# A nanobody against a UspA domain, one mutation at a time

The target was a UspA domain-containing protein from unclassified Candidatus Tectomicrobia: MFRKILVPLDGSPAAEQILQKLGEIANGDREVHLLRVANASQLPGVDPAELQVNVLREAEEYLAALEARLRAEGLRVESHVRYGHPAEEIIEHIRHWRYDLVAMTTHGRSGVSRLLMGSVTESVIRGATIPVLVVRAAGVQVPEAVPQG

The starting binder was a nanobody (VHH): QVKLEESGGGSVQTGGSLRLTCAASGRTSSILNMGWFRQAPGKEREFVSGIRIYDGRTGYADSVKGRFTISRDNAKNTVDLQMNSLKPEDTAIYYCAASYGSKLSLRSEKYAYWGQGTQVTVSS

The site combined helices and strands of the target. In the starting design, binder R27 in CDR1 formed a salt bridge with target E89, and binder L32 lay against target L56 and R82. From CDR2, R52 and Y54 reached target E60, while from CDR3, Y100, A112 and Y113 gathered around target H96. Numbering is sequential along each chain and follows no antibody scheme.

Every structure and every effect on binding reported here came from computation rather than experiment. Each step made one mutation in the best design so far, called the reference, and compared the mutant with it.

## CDR3 and CDR1 along the target's strands

The first step changed S to K at position 102 in CDR3, where the serine only grazed target E60 and V81. The mutant was predicted to underperform the reference by a wide margin and was dropped. It yielded no reliable pose, so no contacts could be assigned to the lysine. A nearby glutamate might seem to invite a positive charge, but there may have been too little room for so long a side chain.

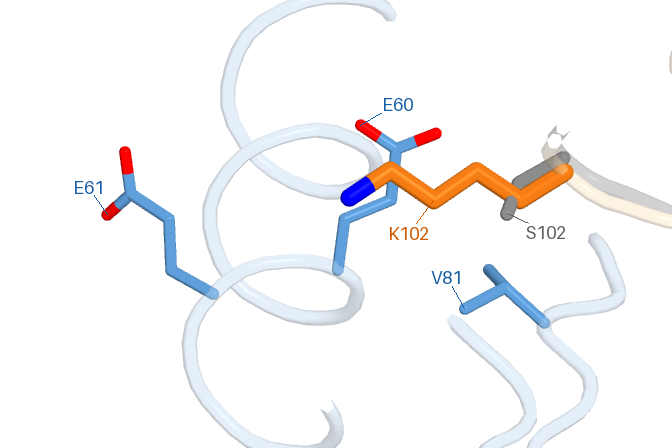
S to K at position 102, laid onto the reference's pose near target E60, E61 and V81, with the old side chain in gray, the new one in orange and target residues in blue. Here and below, any dashes link polar atoms that lie close in one sampled model; the discussion ignores those that don't recur across predictions.

Next came S to N at position 30 in CDR1, whose serine brushed target R82, Y83 and E89. This mutant was expected to bind about as well as the reference and was not kept. The asparagine hydrogen-bonded to E89. In CDR3, binder Y100 traded target W97 for E92, S102 formed a backbone-to-backbone hydrogen bond with target V81, and K103 bonded to the backbone of target S79. These added bonds may have done little more than replace bonds to water.

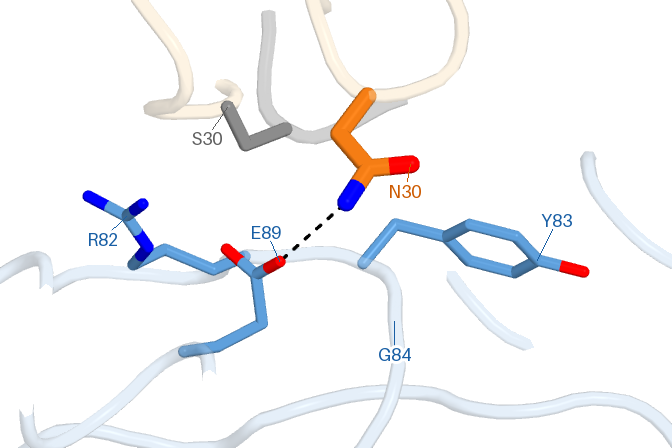
S to N at position 30, with target R82, Y83, G84 and E89.

The following step changed G to L at position 101 in CDR3, where the glycine had no lasting contact with the target. Judged by the prediction, this variant may well have bound more tightly, and it became the reference. The leucine packed against target R82 and W97, and binder Y100, S102 and K103 rearranged as in the previous step. Since that rearrangement had brought no gain before, the leucine itself was the likelier cause. A medium-sized aliphatic side chain could cover nonpolar surface that glycine left open.

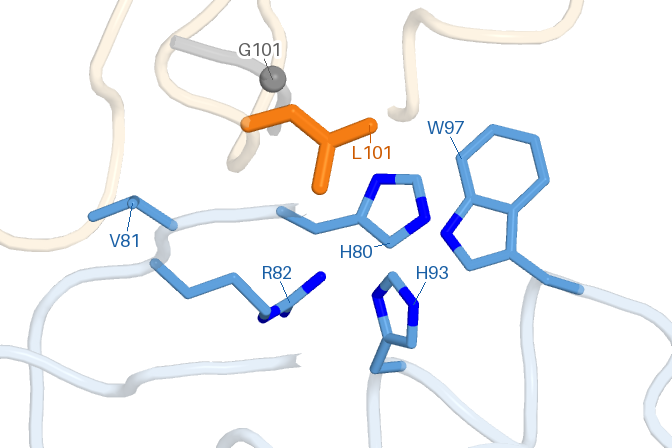
G to L at position 101, with target H80, V81, R82, H93 and W97.

S to N at position 30 was then tried in the new reference, where the serine hydrogen-bonded to target E89 and to the backbone of Y83. The mutant's predicted performance matched the reference's, and the serine stayed. Asparagine kept both bonds and also leaned against Y83 and E89, but that extra contact apparently added little.

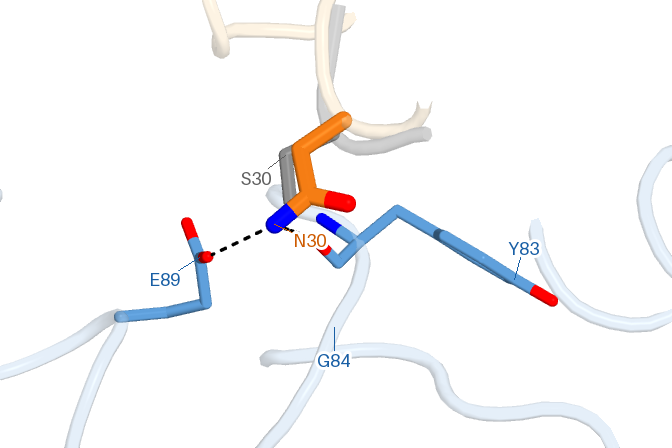
S to N at position 30 in the L101 background, with target Y83, G84 and E89.

## CDR2 and CDR3 against the helices

In CDR2, the next mutation was Y to F at position 54. The tyrosine rested on target V53 and L56 and hydrogen-bonded to E60. The mutant was expected to bind more avidly than the reference and took its place. Phenylalanine kept the packing and gave up the hydrogen bond, while binder K103 gained a salt bridge with target E67. A wholly nonpolar ring plausibly suited the valine and leucine, and the hydroxyl may have cost more to strip of water than its bond repaid. The distant salt bridge could also have contributed.

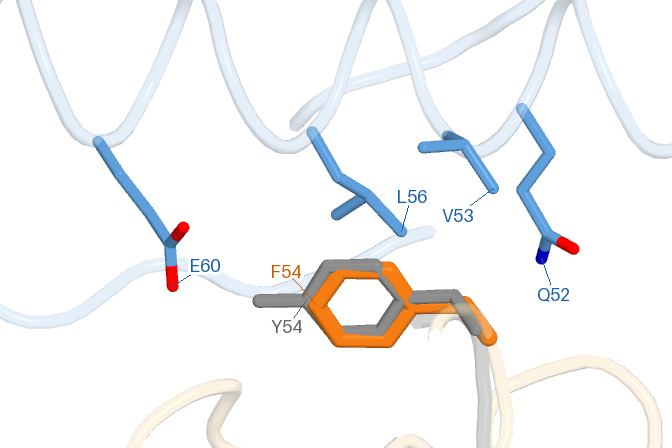
Y to F at position 54, with target Q52, V53, L56 and E60.

Near the end of CDR3, a step changed A to L at position 112, where the alanine sat against target H96. On its own, this mutation was predicted to tighten binding, and it was carried forward with L101 and F54. The leucine reached both H96 and W97, and binder R27 gained a salt bridge with target E92. The longer nonpolar side chain probably covered aromatic surface beyond the reach of a methyl group.

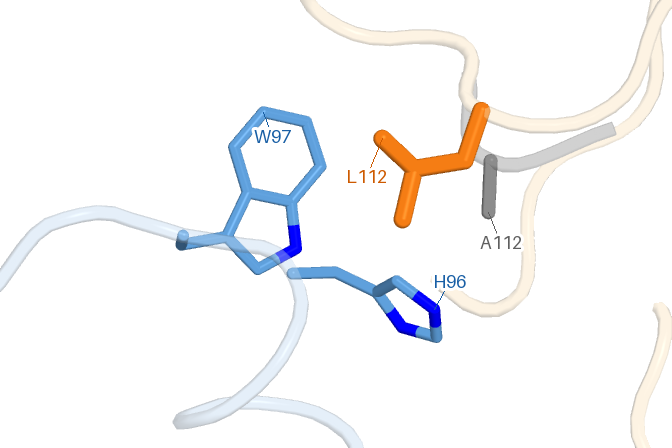
A to L at position 112, with target H96 and W97.

## Around target R82, Y83 and E89

The next step changed S to G at position 30, removing the side chain of a residue that hydrogen-bonded to target E89 and the Y83 backbone. The mutant was computed to perform like the reference and was set aside. Glycine only skimmed Y83. Binder R27 lost its salt bridges with target E89 and E92, but also escaped the like charge of target R82. With serine, asparagine and glycine all comparable, the hydrogen bonds at position 30 seemed dispensable.

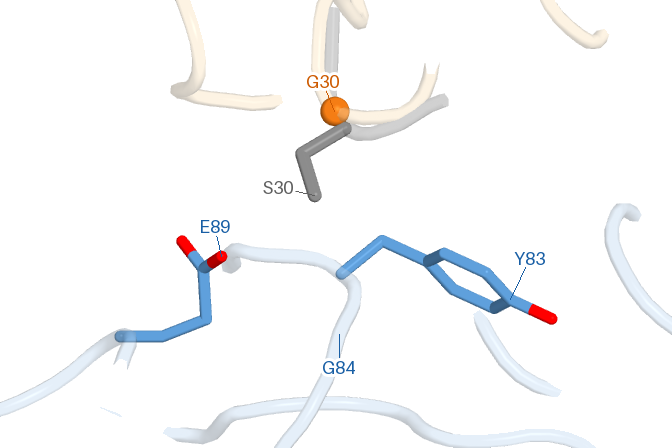
S to G at position 30, with target Y83, G84 and E89.

Then came Y to L at position 100 in CDR3, where the tyrosine packed against target R82 and E92. The mutant was expected to bind much as the reference did, so the tyrosine remained. Leucine held on to R82 alone. Binder R107 gained a salt bridge with target E78, and binder R27 again lost both its salt bridges and its closeness to R82. An aromatic ring appeared unnecessary here, perhaps because leucine could also lie along the arginine's hydrocarbon stem.

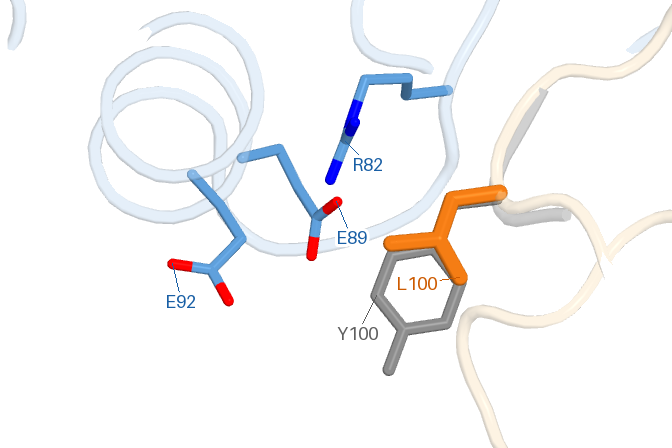
Y to L at position 100, with target R82, E89 and E92.

The same tyrosine, still against target R82 and E92, was next changed from Y to D at position 100. This variant was predicted to bind far less tightly than the reference and was discarded. Yet the aspartate packed against R82, formed a salt bridge with it, and hydrogen-bonded to target H96 and W97. Binder L101 shifted from R82 toward H80 and W97, S30 lost its bond to the Y83 backbone, and R27 moved off R82. Burying a carboxylate near target E89 and E92 probably cost more than the new bonds returned.

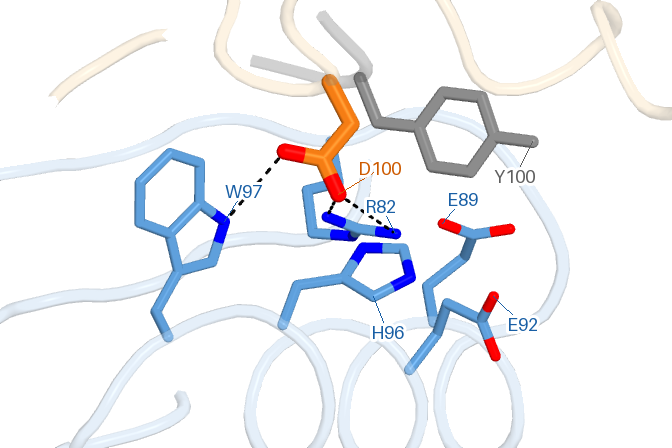
Y to D at position 100, with target R82, E89, E92, H96 and W97.

The neighboring mutation was L to W at position 101, whose leucine now rested on target R82. In the prediction, the mutant fell far short of the reference, and the leucine was retained. Tryptophan packed against target H80, H93 and W97 instead, and binder R27 lost its salt bridge with E92. Although the large ring found aromatic neighbors, it was probably too bulky to fit without straining the loop.

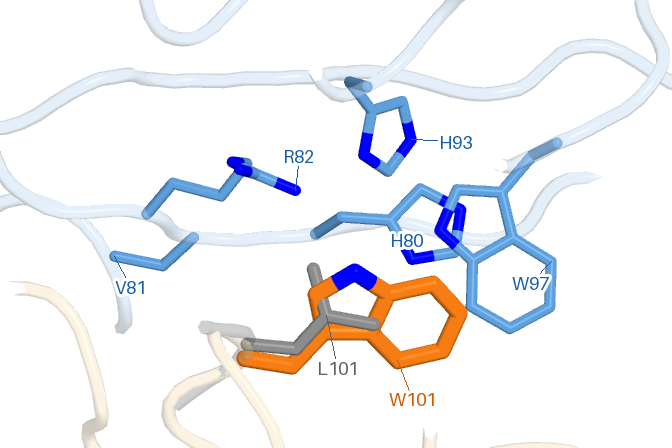
L to W at position 101, with target H80, V81, R82, H93 and W97.

## The far end of CDR3

A step then changed E to D at position 109, where the glutamate made only glancing contact with target W97. The mutant was expected to bind just about as the reference did and was not adopted. Aspartate was equally remote from W97. Shortening a peripheral side chain while keeping its charge presumably gave the target little to respond to.

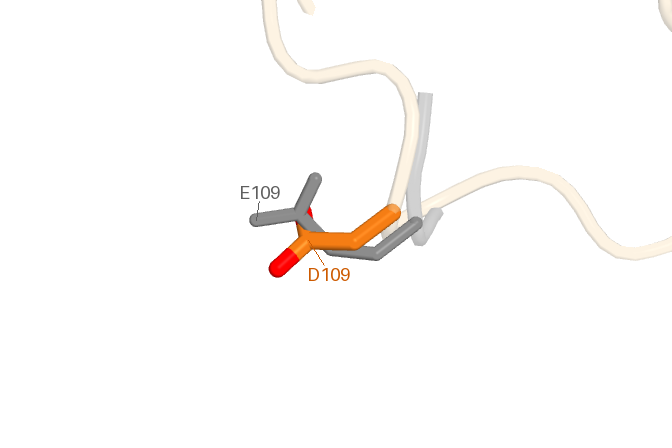
E to D at position 109, with no target residue close enough to be drawn.

Next was Y to D at position 113, whose tyrosine hydrogen-bonded to target E92. By the prediction, this variant may well have bound as tightly as the reference, which stayed unchanged. The aspartate made no persistent target contact. Binder R27 swapped its salt bridge with target E92 for one with E88 and moved off R82, and binder Y100 lost its packing on R82. Unlike the aspartate at position 100, this one probably remained in water, where its charge cost little.

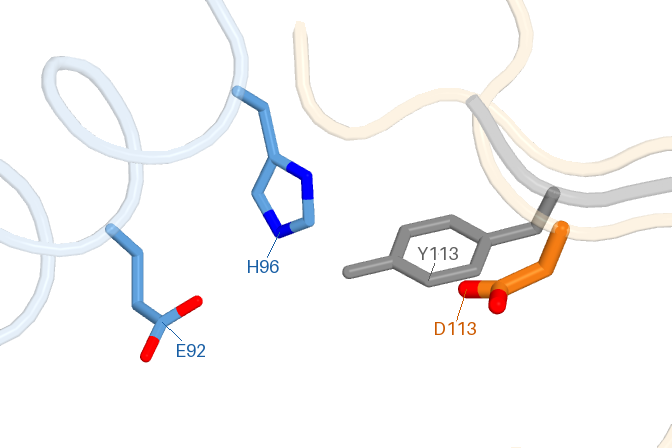
Y to D at position 113, with target E92 and H96.

## Across the three loops

Back in the middle of CDR3, L to S at position 101 replaced the leucine lying against target R82. The mutant was predicted to underperform the reference and was dropped. Serine merely brushed target H80 and V81. Like the original glycine, it was probably too small to cover this patch, and its hydroxyl found no partner to compensate.

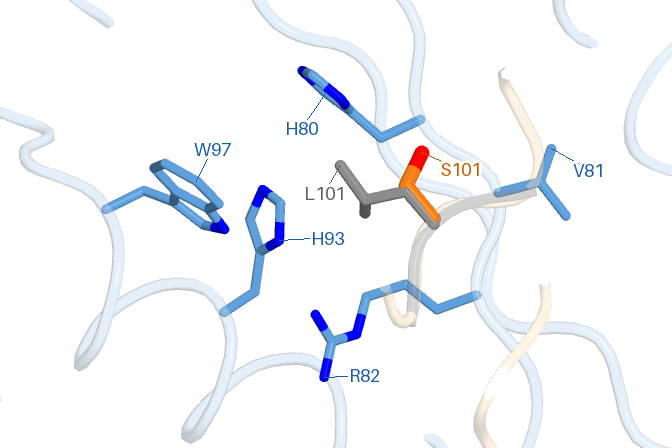
L to S at position 101, with target H80, V81, R82, H93 and W97.

In CDR2, a step changed D to W at position 55. The aspartate packed against target R57 and formed a salt bridge with it. The mutant was expected to bind far less avidly than the reference and was not kept. Tryptophan settled on target L56 and E60, and binder F54 slid from target V53 to Q52. Binder R27 lost its salt bridge with E92, while the binder's own R57 moved away from the like charge of target R57. That relief evidently did not offset the likely costs of losing the aspartate's charge pairing and displacing F54.

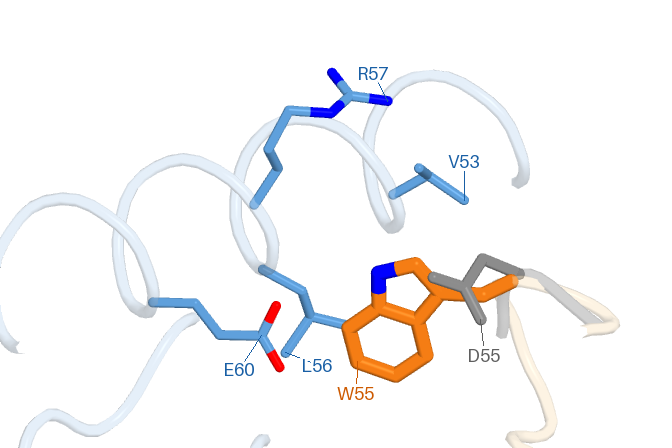
D to W at position 55, with target V53, L56, R57 and E60.

Another step changed L to I at position 101, again replacing the leucine on target R82. This variant was predicted to bind about as tightly as the reference, and leucine stayed. Isoleucine packed against target H80 and H93 instead. This suggested that a nonpolar side chain of suitable size mattered more than contact with R82 in particular.

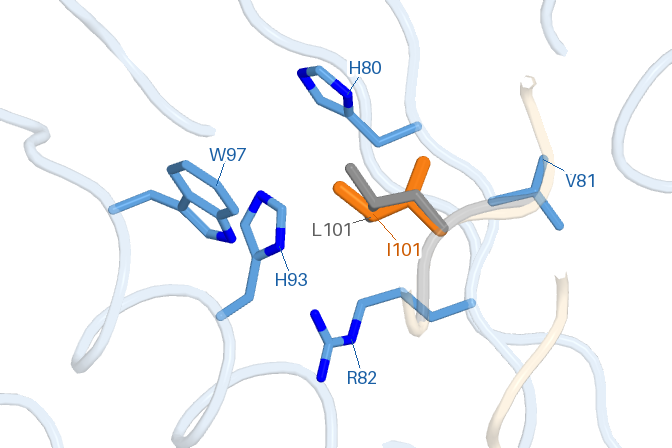
L to I at position 101, with target H80, V81, R82, H93 and W97.

In CDR1, S to R at position 29 replaced a serine that lightly touched target Q52 and Y83. The mutant was computed to perform on a par with the reference and was not carried forward. Arginine came no closer to engaging either residue, so its long, charged side chain probably pointed into solvent.

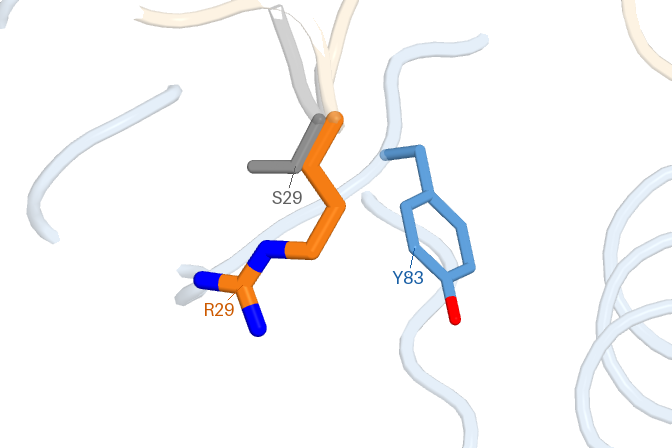
S to R at position 29, with target Y83.

## The whole interface

The best design combined G to L at position 101, Y to F at position 54 and A to L at position 112. It had a confidently modelled interface and was predicted to bind far better than the starting nanobody.

Its sequence was: QVKLEESGGGSVQTGGSLRLTCAASGRTSSILNMGWFRQAPGKEREFVSGIRIFDGRTGYADSVKGRFTISRDNAKNTVDLQMNSLKPEDTAIYYCAASYLSKLSLRSEKYLYWGQGTQVTVSS

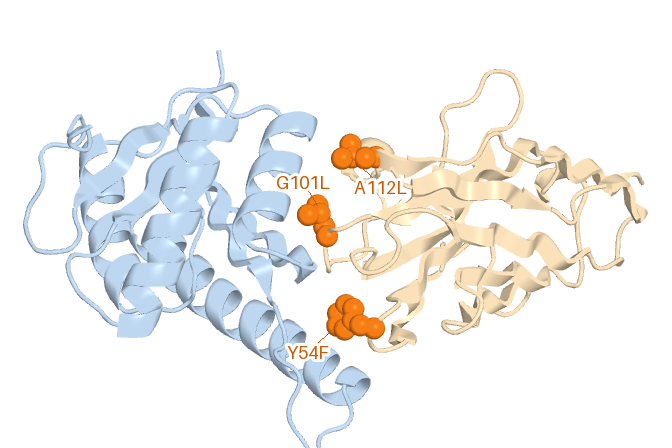
The final complex, with the target in pale blue, the binder in pale orange and the side chains that differ from the start as orange spheres.

Against this target, the predictions favored nonpolar side chains sized to their patches. Binder position 101 did best with leucine or isoleucine, on the surface formed by target H80, R82, H93 and W97. Position 54 preferred phenylalanine to tyrosine against target V53 and L56, and position 112 preferred leucine to alanine against target H96 and W97. Position 100 accepted tyrosine or leucine over target R82.

Among polar residues, the predictions favored keeping binder D55 opposite target R57, and the small S102, which in the final model bonded to target E60 and the V81 backbone. Each was tested against only one bulky replacement. Binder L32 on target L56, R82 and Y83, and the salt bridges from binder R52, K103 and K110 to target E60, E67 and E78, also belonged to the interface but were never tested by mutation. Positions 29, 30, 109 and 113 tolerated the changes tried.

The predictions argued against aspartate at position 100, glycine, serine or tryptophan at 101, lysine at 102 and tryptophan at 55. Added hydrogen bonds and salt bridges were a poor guide to predicted binding, and a well-fitted hydrophobic side chain was a better one.